# Fitting a nanobody to Regulator of microtubule dynamics protein 1

A tyrosine sits in a loop of this target, offering a flat ring to rest against and a hydroxyl for hydrogen bonding. It belongs to Regulator of microtubule dynamics protein 1 from Apinae, and the site around it is similarly mixed, with greasy helical surface alongside polar loops.

The target sequence is: MLQRAMELNPKEPTLMYMLGTWCYQVADLTWYQRKIASVIFGEPPSSSFEEALKYFETAEEIDPNFYSQNLLMLGKTYLKLNQKELATKYLKMALEYPAKNEDDRDAKQEAHKLLKKF

The starting nanobody is: DVQLVESGGGLVQPGGSLRLSCVASGFTFSSYFMGWVRQAPGKGLEWVSYIRSPGLISYADSVEGRFAISRDNAKNTLYLQMNRLKPEDTAVYYCAKEYELILALLGEDVSIAGQGTQVTVSS

Here is the predicted structure of the unmutated complex.
Amino acid sequence: MLQRAMELNPKEPTLMYMLGTWCYQVADLTWYQRKIASVIFGEPPSSSFEEALKYFETAEEIDPNFYSQNLLMLGKTYLKLNQKELATKYLKMALEYPAKNEDDRDAKQEAHKLLKKF
Amino acid sequence: DVQLVESGGGLVQPGGSLRLSCVASGFTFSSYFMGWVRQAPGKGLEWVSYIRSPGLISYADSVEGRFAISRDNAKNTLYLQMNRLKPEDTAVYYCAKEYELILALLGEDVSIAGQGTQVTVSS
Repeated sequence: MLQRAMELNPKEPTLMYMLGTWCYQVADLTWYQRKIASVIFGEPPSSSFEEALKYFETAEEIDPNFYSQNLLMLGKTYLKLNQKELATKYLKMALEYPAKNEDDRDAKQEAHKLLKKF
Repeated sequence: DVQLVESGGGLVQPGGSLRLSCVASGFTFSSYFMGWVRQAPGKGLEWVSYIRSPGLISYADSVEGRFAISRDNAKNTLYLQMNRLKPEDTAVYYCAKEYELILALLGEDVSIAGQGTQVTVSS
């Protein structure tokens, strides 16, 4: 999926963010949610937090600081991978991102909440 | 039930302008990337533009500089201002939610919820 996305849209950081979000949500499904999905779709969707990380990192590499939600998702994904130092780095970047819109405010609030749990 | 209702298409001469609208319901409009895809006669779907916010917009190369996407989250409405229209812009234009945009960007066939609005650019 990443290779095809890069071939068709090589400099689209927002596409990478959207694909990363999909991977993250699938990876975050509980075992019960996976069983329900397998009944409905015949085969459960699967992904990993490592795959989600590749998308979010690719988005940041293409256009650094383009989207506060991508910084938040980098932080959250590093938390899922038990990489607290990198998670803290990106969560702080999301917290300190200048808020110009509702997405930025939401990312700031979530980053603050996650950092408090450290 | 997701509903997307496109309007604003029509017949226009080359160089003319049209403004498309899409009224959305059945989901939290403000929570998603929204965009436009188009299908020319006998062709597959082609993505045109997407928007999250005024600072996060993208256009296909073929329309950049001529088209302007915007949204009004209070009215659940997506807009596409099309200027300097060319015959190759002739297509049915569909409003697309985030998932359908991803599929179109990947070059996949996708079933779009709306009926679309016809844009015809002809001398």

Numbering runs sequentially along each chain, with no antibody scheme. Every structure and outcome here is computed rather than measured, with each effect reflecting how a structure predictor rates the interface.

At the start, that tyrosine, Y67, meets the binder's F33, R52 and L56. R52 also forms a salt bridge with target D103, while the binder's Y50 and S58 hydrogen bond to target E12. Further along the nanobody, E98, I102, L105 and L106 lie against the target's N-terminal region. Each step makes one edit to the incumbent, the best design so far.

## 1. What does L to T at position 56 do?

Threonine comes out behind in the prediction. The binder's L56 rests against F66 and Y67 in a target loop, whereas the variant cannot be placed with confidence. A shorter, more polar side chain probably covers those rings less well. Leucine stays.

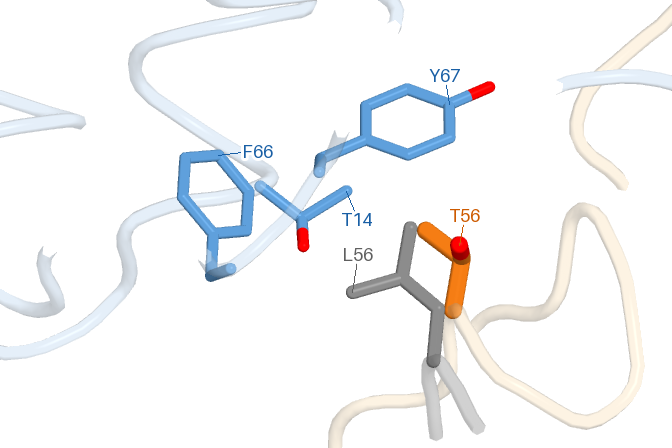
L to T at position 56, with the old side chain in gray, the new one in orange and target residues T14, F66 and Y67 in blue. The close-ups each come from a single predicted structure, whose polar contacts are dashed; the text follows the consensus of the predictions, so the two can differ.

## 2. How does S to N at position 53 fare?

This edit comes out ahead in the prediction and joins the incumbent. Serine only grazes target N101, while asparagine also brushes Y67 and D103. Its longer reach and amide group may suit this polar loop, though such faint contacts do not fully explain the gain.

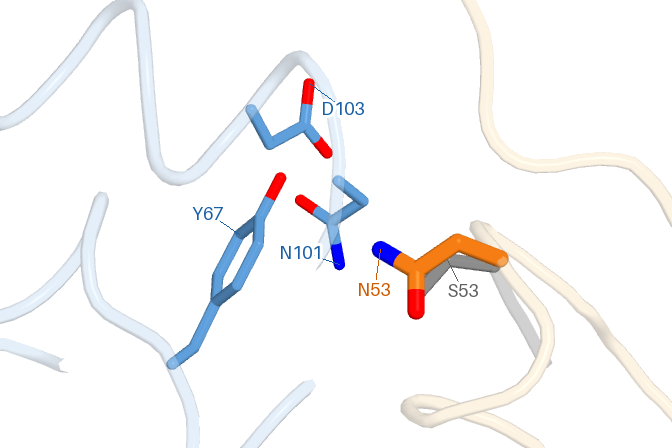
S to N at position 53, with target residues Y67, N101 and D103.

## 3. What follows from L to F at position 56?

The variant comes out far behind the incumbent. Leucine's contact with target F66 and Y67 gives way to an uncertain arrangement. Aromatic rings often pair well, but they need room and the proper angle, which this spot may not offer.

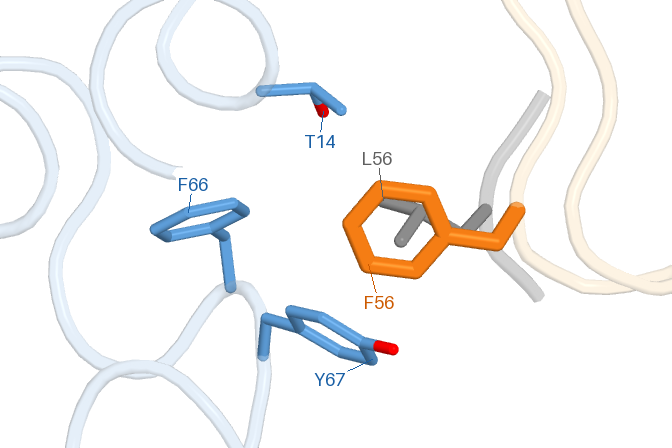
L to F at position 56, beside the target's T14, F66 and Y67.

## 4. What about L to W at position 56?

Tryptophan also comes out far behind in the prediction. Again, no reliable placement replaces leucine's fit against target F66 and Y67. With a smaller polar residue and two larger aromatics all trailing, shape seems to matter here as well as greasiness. L56 is kept.

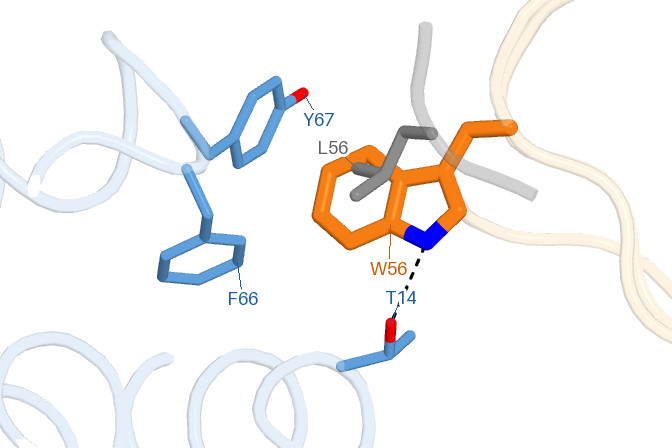
L to W at position 56, with target residues T14, F66 and Y67.

## 5. Where does L to V at position 105 land?

It comes out about level, so the incumbent keeps leucine. L105 touches L15 on a target helix and makes a backbone hydrogen bond to target N9. Valine holds the L15 contact but drops the bond, which suggests that this bond alone counts for little.

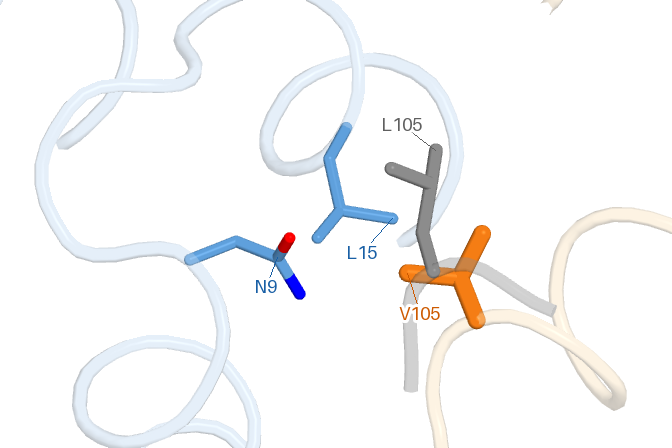
L to V at position 105, near the target's N9 and L15.

## 6. What happens with N to D at position 53?

Aspartate comes out behind in the prediction. Where neutral asparagine lightly touches target Y67, N101 and D103, the edit puts a negative charge near the equally negative D103. The binder's L56 also loses contact with target F66. Since asparagine and aspartate are nearly the same shape, repulsion is the likely cause, and N53 remains.

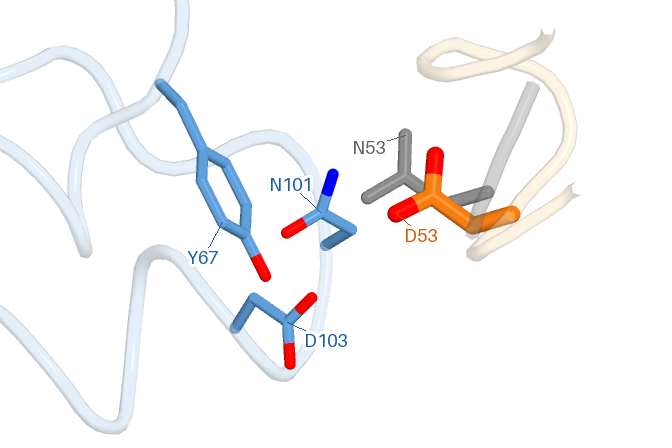
N to D at position 53, with target residues Y67, N101 and D103.

## 7. How does F to R at position 33 compare?

Arginine comes out far behind, and phenylalanine stays. The binder's F33 nestles among T14, Y17 and M18 on a target helix and Y67 in the neighbouring loop. With arginine, the prediction settles on no trustworthy arrangement. A flexible, charged side chain is plausibly a poor substitute for a ring in this largely nonpolar patch.

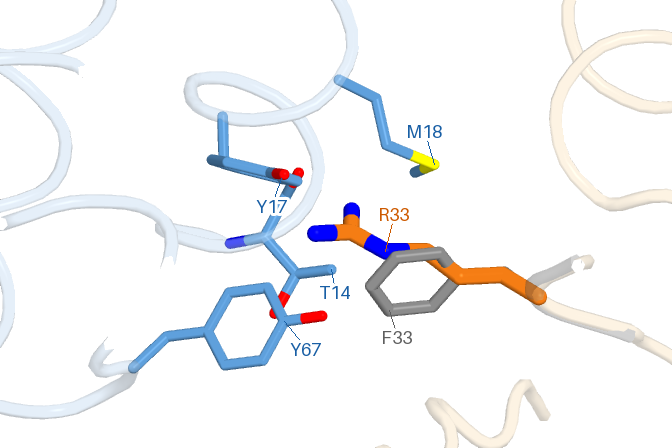
F to R at position 33, with the variant laid onto the earlier design's pose beside target T14, Y17, M18 and Y67.

## 8. What does R to K at position 52 change?

The two designs come out roughly even in the prediction, and arginine is retained. Both side chains form a salt bridge with target D103. Either way of presenting a positive charge appears to satisfy this aspartate.

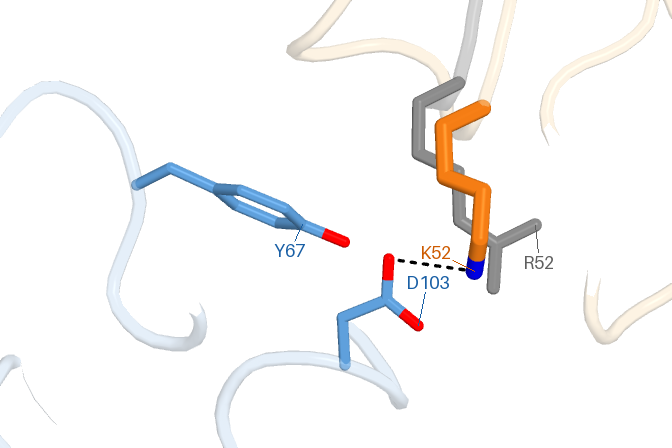
R to K at position 52, with the target's Y67 and D103.

## 9. And R to S at position 52?

Serine comes out behind the incumbent. Arginine pairs with target D103, while the variant's placement is too uncertain to read contacts from. Serine is short and neutral, so taken with the lysine result, this points to a need for a positive charge with some reach. R52 stays.

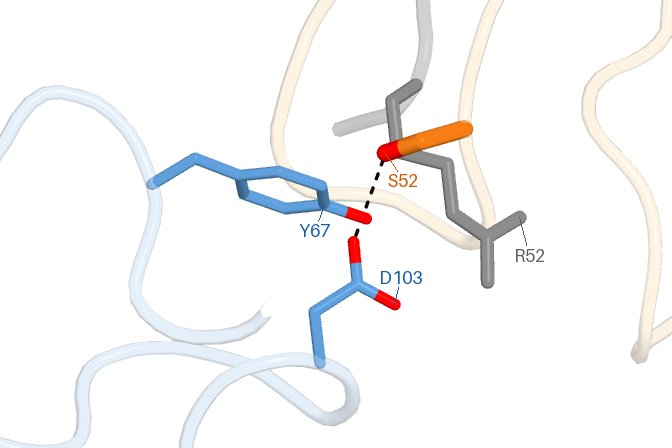
R to S at position 52, near target residues Y67 and D103.

## 10. What comes of G to Q at position 55?

Glutamine comes out ahead in the prediction and is carried forward. Glycine has no lasting contact with the target, but glutamine leans on K100 and hydrogen bonds to N101 in a target loop. The binder's R52 also settles against target D103. A long side chain with a polar tip seems to span a gap that glycine leaves open.

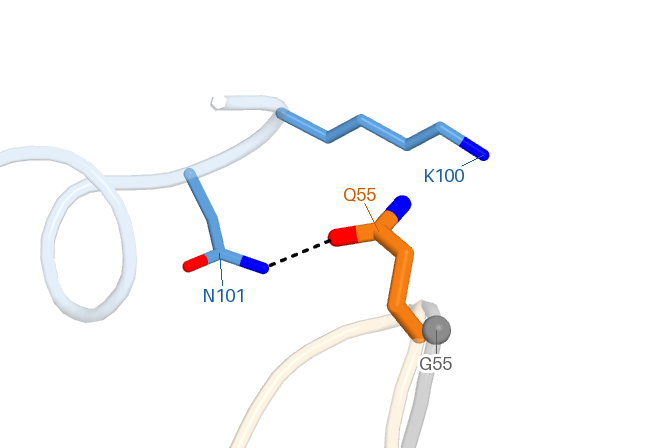
G to Q at position 55, with target residues K100 and N101.

## 11. How does E to Y at position 98 turn out?

The edit comes out far behind, leaving glutamate in place. Both residues lie against target M18, so the visible changes are elsewhere. The binder's Y99 gains packing and a hydrogen bond with target W22, and its Y50 presses against target E12, but its L105 loses both target N9 and L15. The bulky ring may shift this binder loop at a cost the new contacts cannot repay.

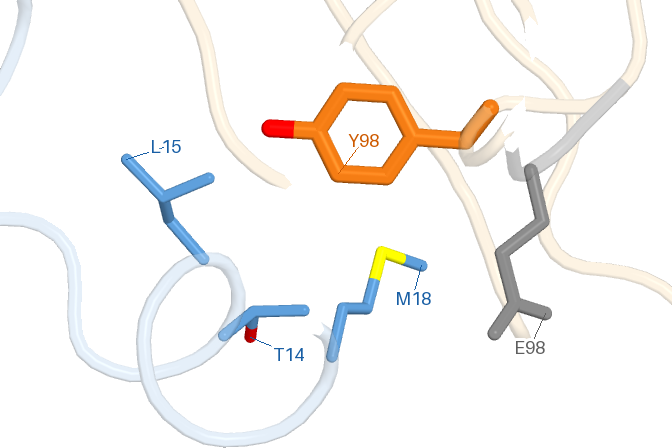
E to Y at position 98, beside the target's T14, L15 and M18.

## 12. What does E to Q at position 100 do?

It comes out about level in the prediction, and the incumbent is unchanged. Neither glutamate nor glutamine keeps in touch with the target, so removing the charge presumably has little at the interface to affect.

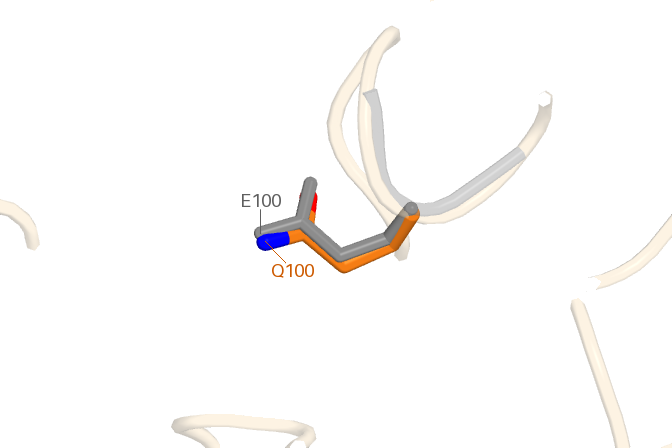
E to Q at position 100, with no target residue close enough to be drawn.

## 13. Where does L to F at position 106 land?

Phenylalanine comes out far behind, so leucine remains. L106 sits against target M1 and A5, with a backbone hydrogen bond to R4. The ring keeps all of this and adds packing on target R4 and L19, while the binder's L105 loses its backbone bond to target N9.

That bond disappears without penalty in step 5, so the contacts do not explain so large a drop. Crowding is one possibility.

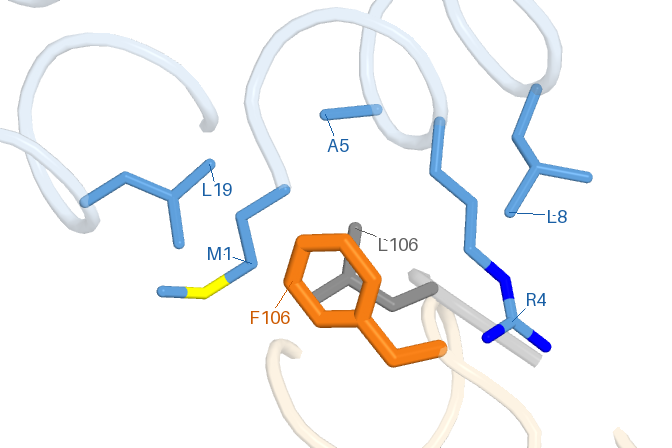
L to F at position 106, with target residues M1, R4, A5, L8 and L19.

## 14. How does L to M at position 105 fare?

Methionine comes out ahead in the prediction and enters the incumbent. It preserves leucine's backbone hydrogen bond to target N9 and its packing on N9 and L15, then extends to E12. Nearby, the binder's Y50 gains packing on target E12, and its I102 on target L15. Shorter valine makes no real difference here, so methionine's length and flexibility may be what lets this patch close more snugly.

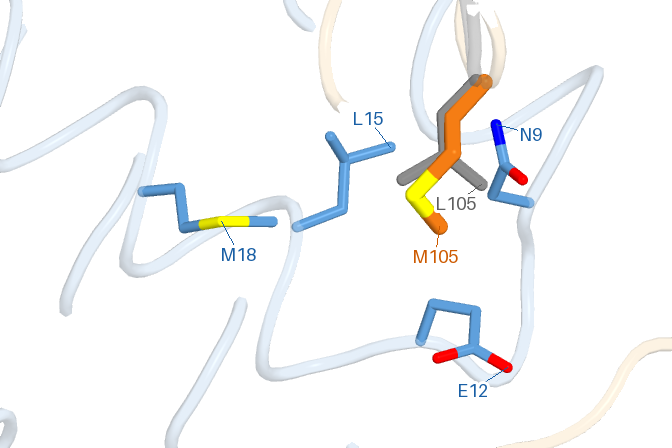
L to M at position 105, near the target's N9, E12, L15 and M18.

## 15. What happens with Q to S at position 55?

The serine variant comes out behind, and Q55 is kept. Glutamine's contact with target K100 and hydrogen bond to N101 shrink to a glancing touch on N101, and the binder's N53 stops packing against that residue too. Serine can form hydrogen bonds, but like glycine it probably lacks the reach.

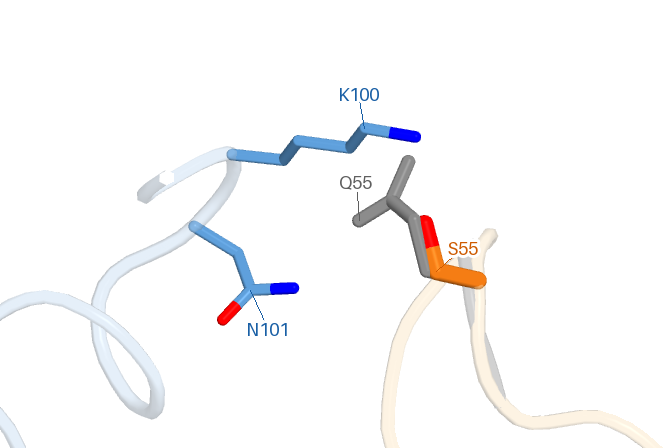
Q to S at position 55, with target residues K100 and N101.

## 16. What follows from N to Y at position 53?

Tyrosine comes out far behind in the prediction, so asparagine stays. In this incumbent, N53 rests on target N101 and hydrogen bonds to D103. Tyrosine does both, adding packing on D103 and a bond to its backbone, while the binder's I102 picks up target L19. However, the binder's Q55 loses its hold on target K100 and N101. The ring seems to win its contacts by displacing a useful neighbour.

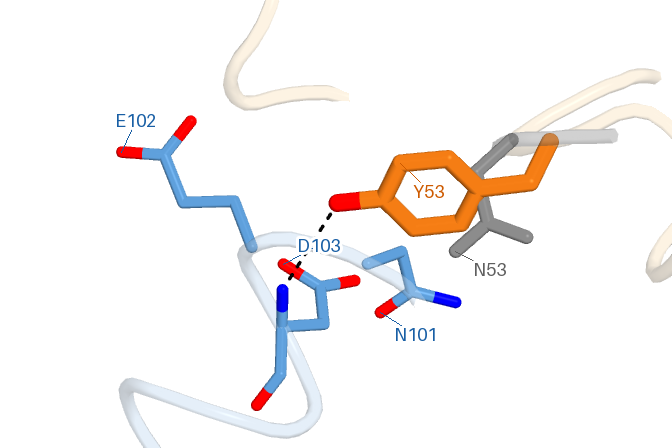
N to Y at position 53, beside the target's N101, E102 and D103.

## The resulting design

The best design is the incumbent from step 14: DVQLVESGGGLVQPGGSLRLSCVASGFTFSSYFMGWVRQAPGKGLEWVSYIRNPQLISYADSVEGRFAISRDNAKNTLYLQMNRLKPEDTAVYYCAKEYELILAMLGEDVSIAGQGTQVTVSS

It carries S to N at position 53, G to Q at position 55 and L to M at position 105. It comes out far ahead of the start in the prediction, with a confidently modelled interface.

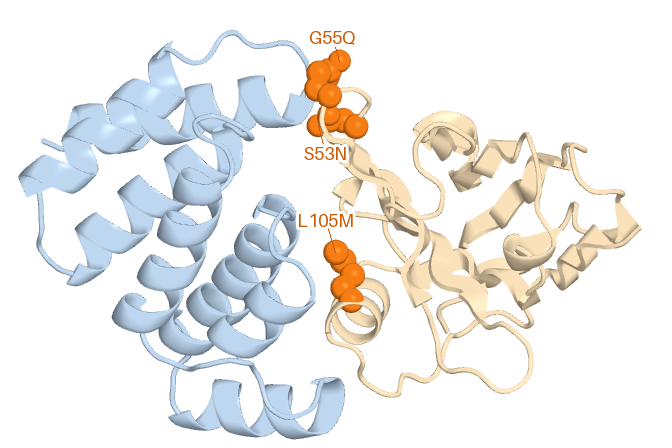
The whole final complex, with the target in pale blue, the binder in pale orange and the side chains that differ from the start as orange spheres.

## What this target wants from a binder

Around target Y67, the predictions favor closely fitted hydrophobic side chains: phenylalanine at binder position 33, which also covers target T14, Y17 and M18, and leucine at 56, against F66 and Y67. They disfavor arginine at 33 and either threonine or a large aromatic at 56.

Facing target K100, N101 and D103, they favor a positive charge at binder position 52, whether arginine or lysine, with neutral amides beside it: asparagine at 53 and the longer glutamine at 55. Serine trails at all three positions, as does an acid at 53.

Along the target's N-terminal region, they favor methionine at binder position 105 and leucine at 106, with E98 and I102 against target M18. The final model also places the binder's W47, Y50 and S58 around target E12 and pairs its E108 with target R4, though no step tests these. Binder position 100 appears to contribute little.

Above all, the predictions argue against added aromatic bulk at binder positions 53, 56, 98 and 106. Every ring tried there comes out far behind, even when it makes new contacts with the target.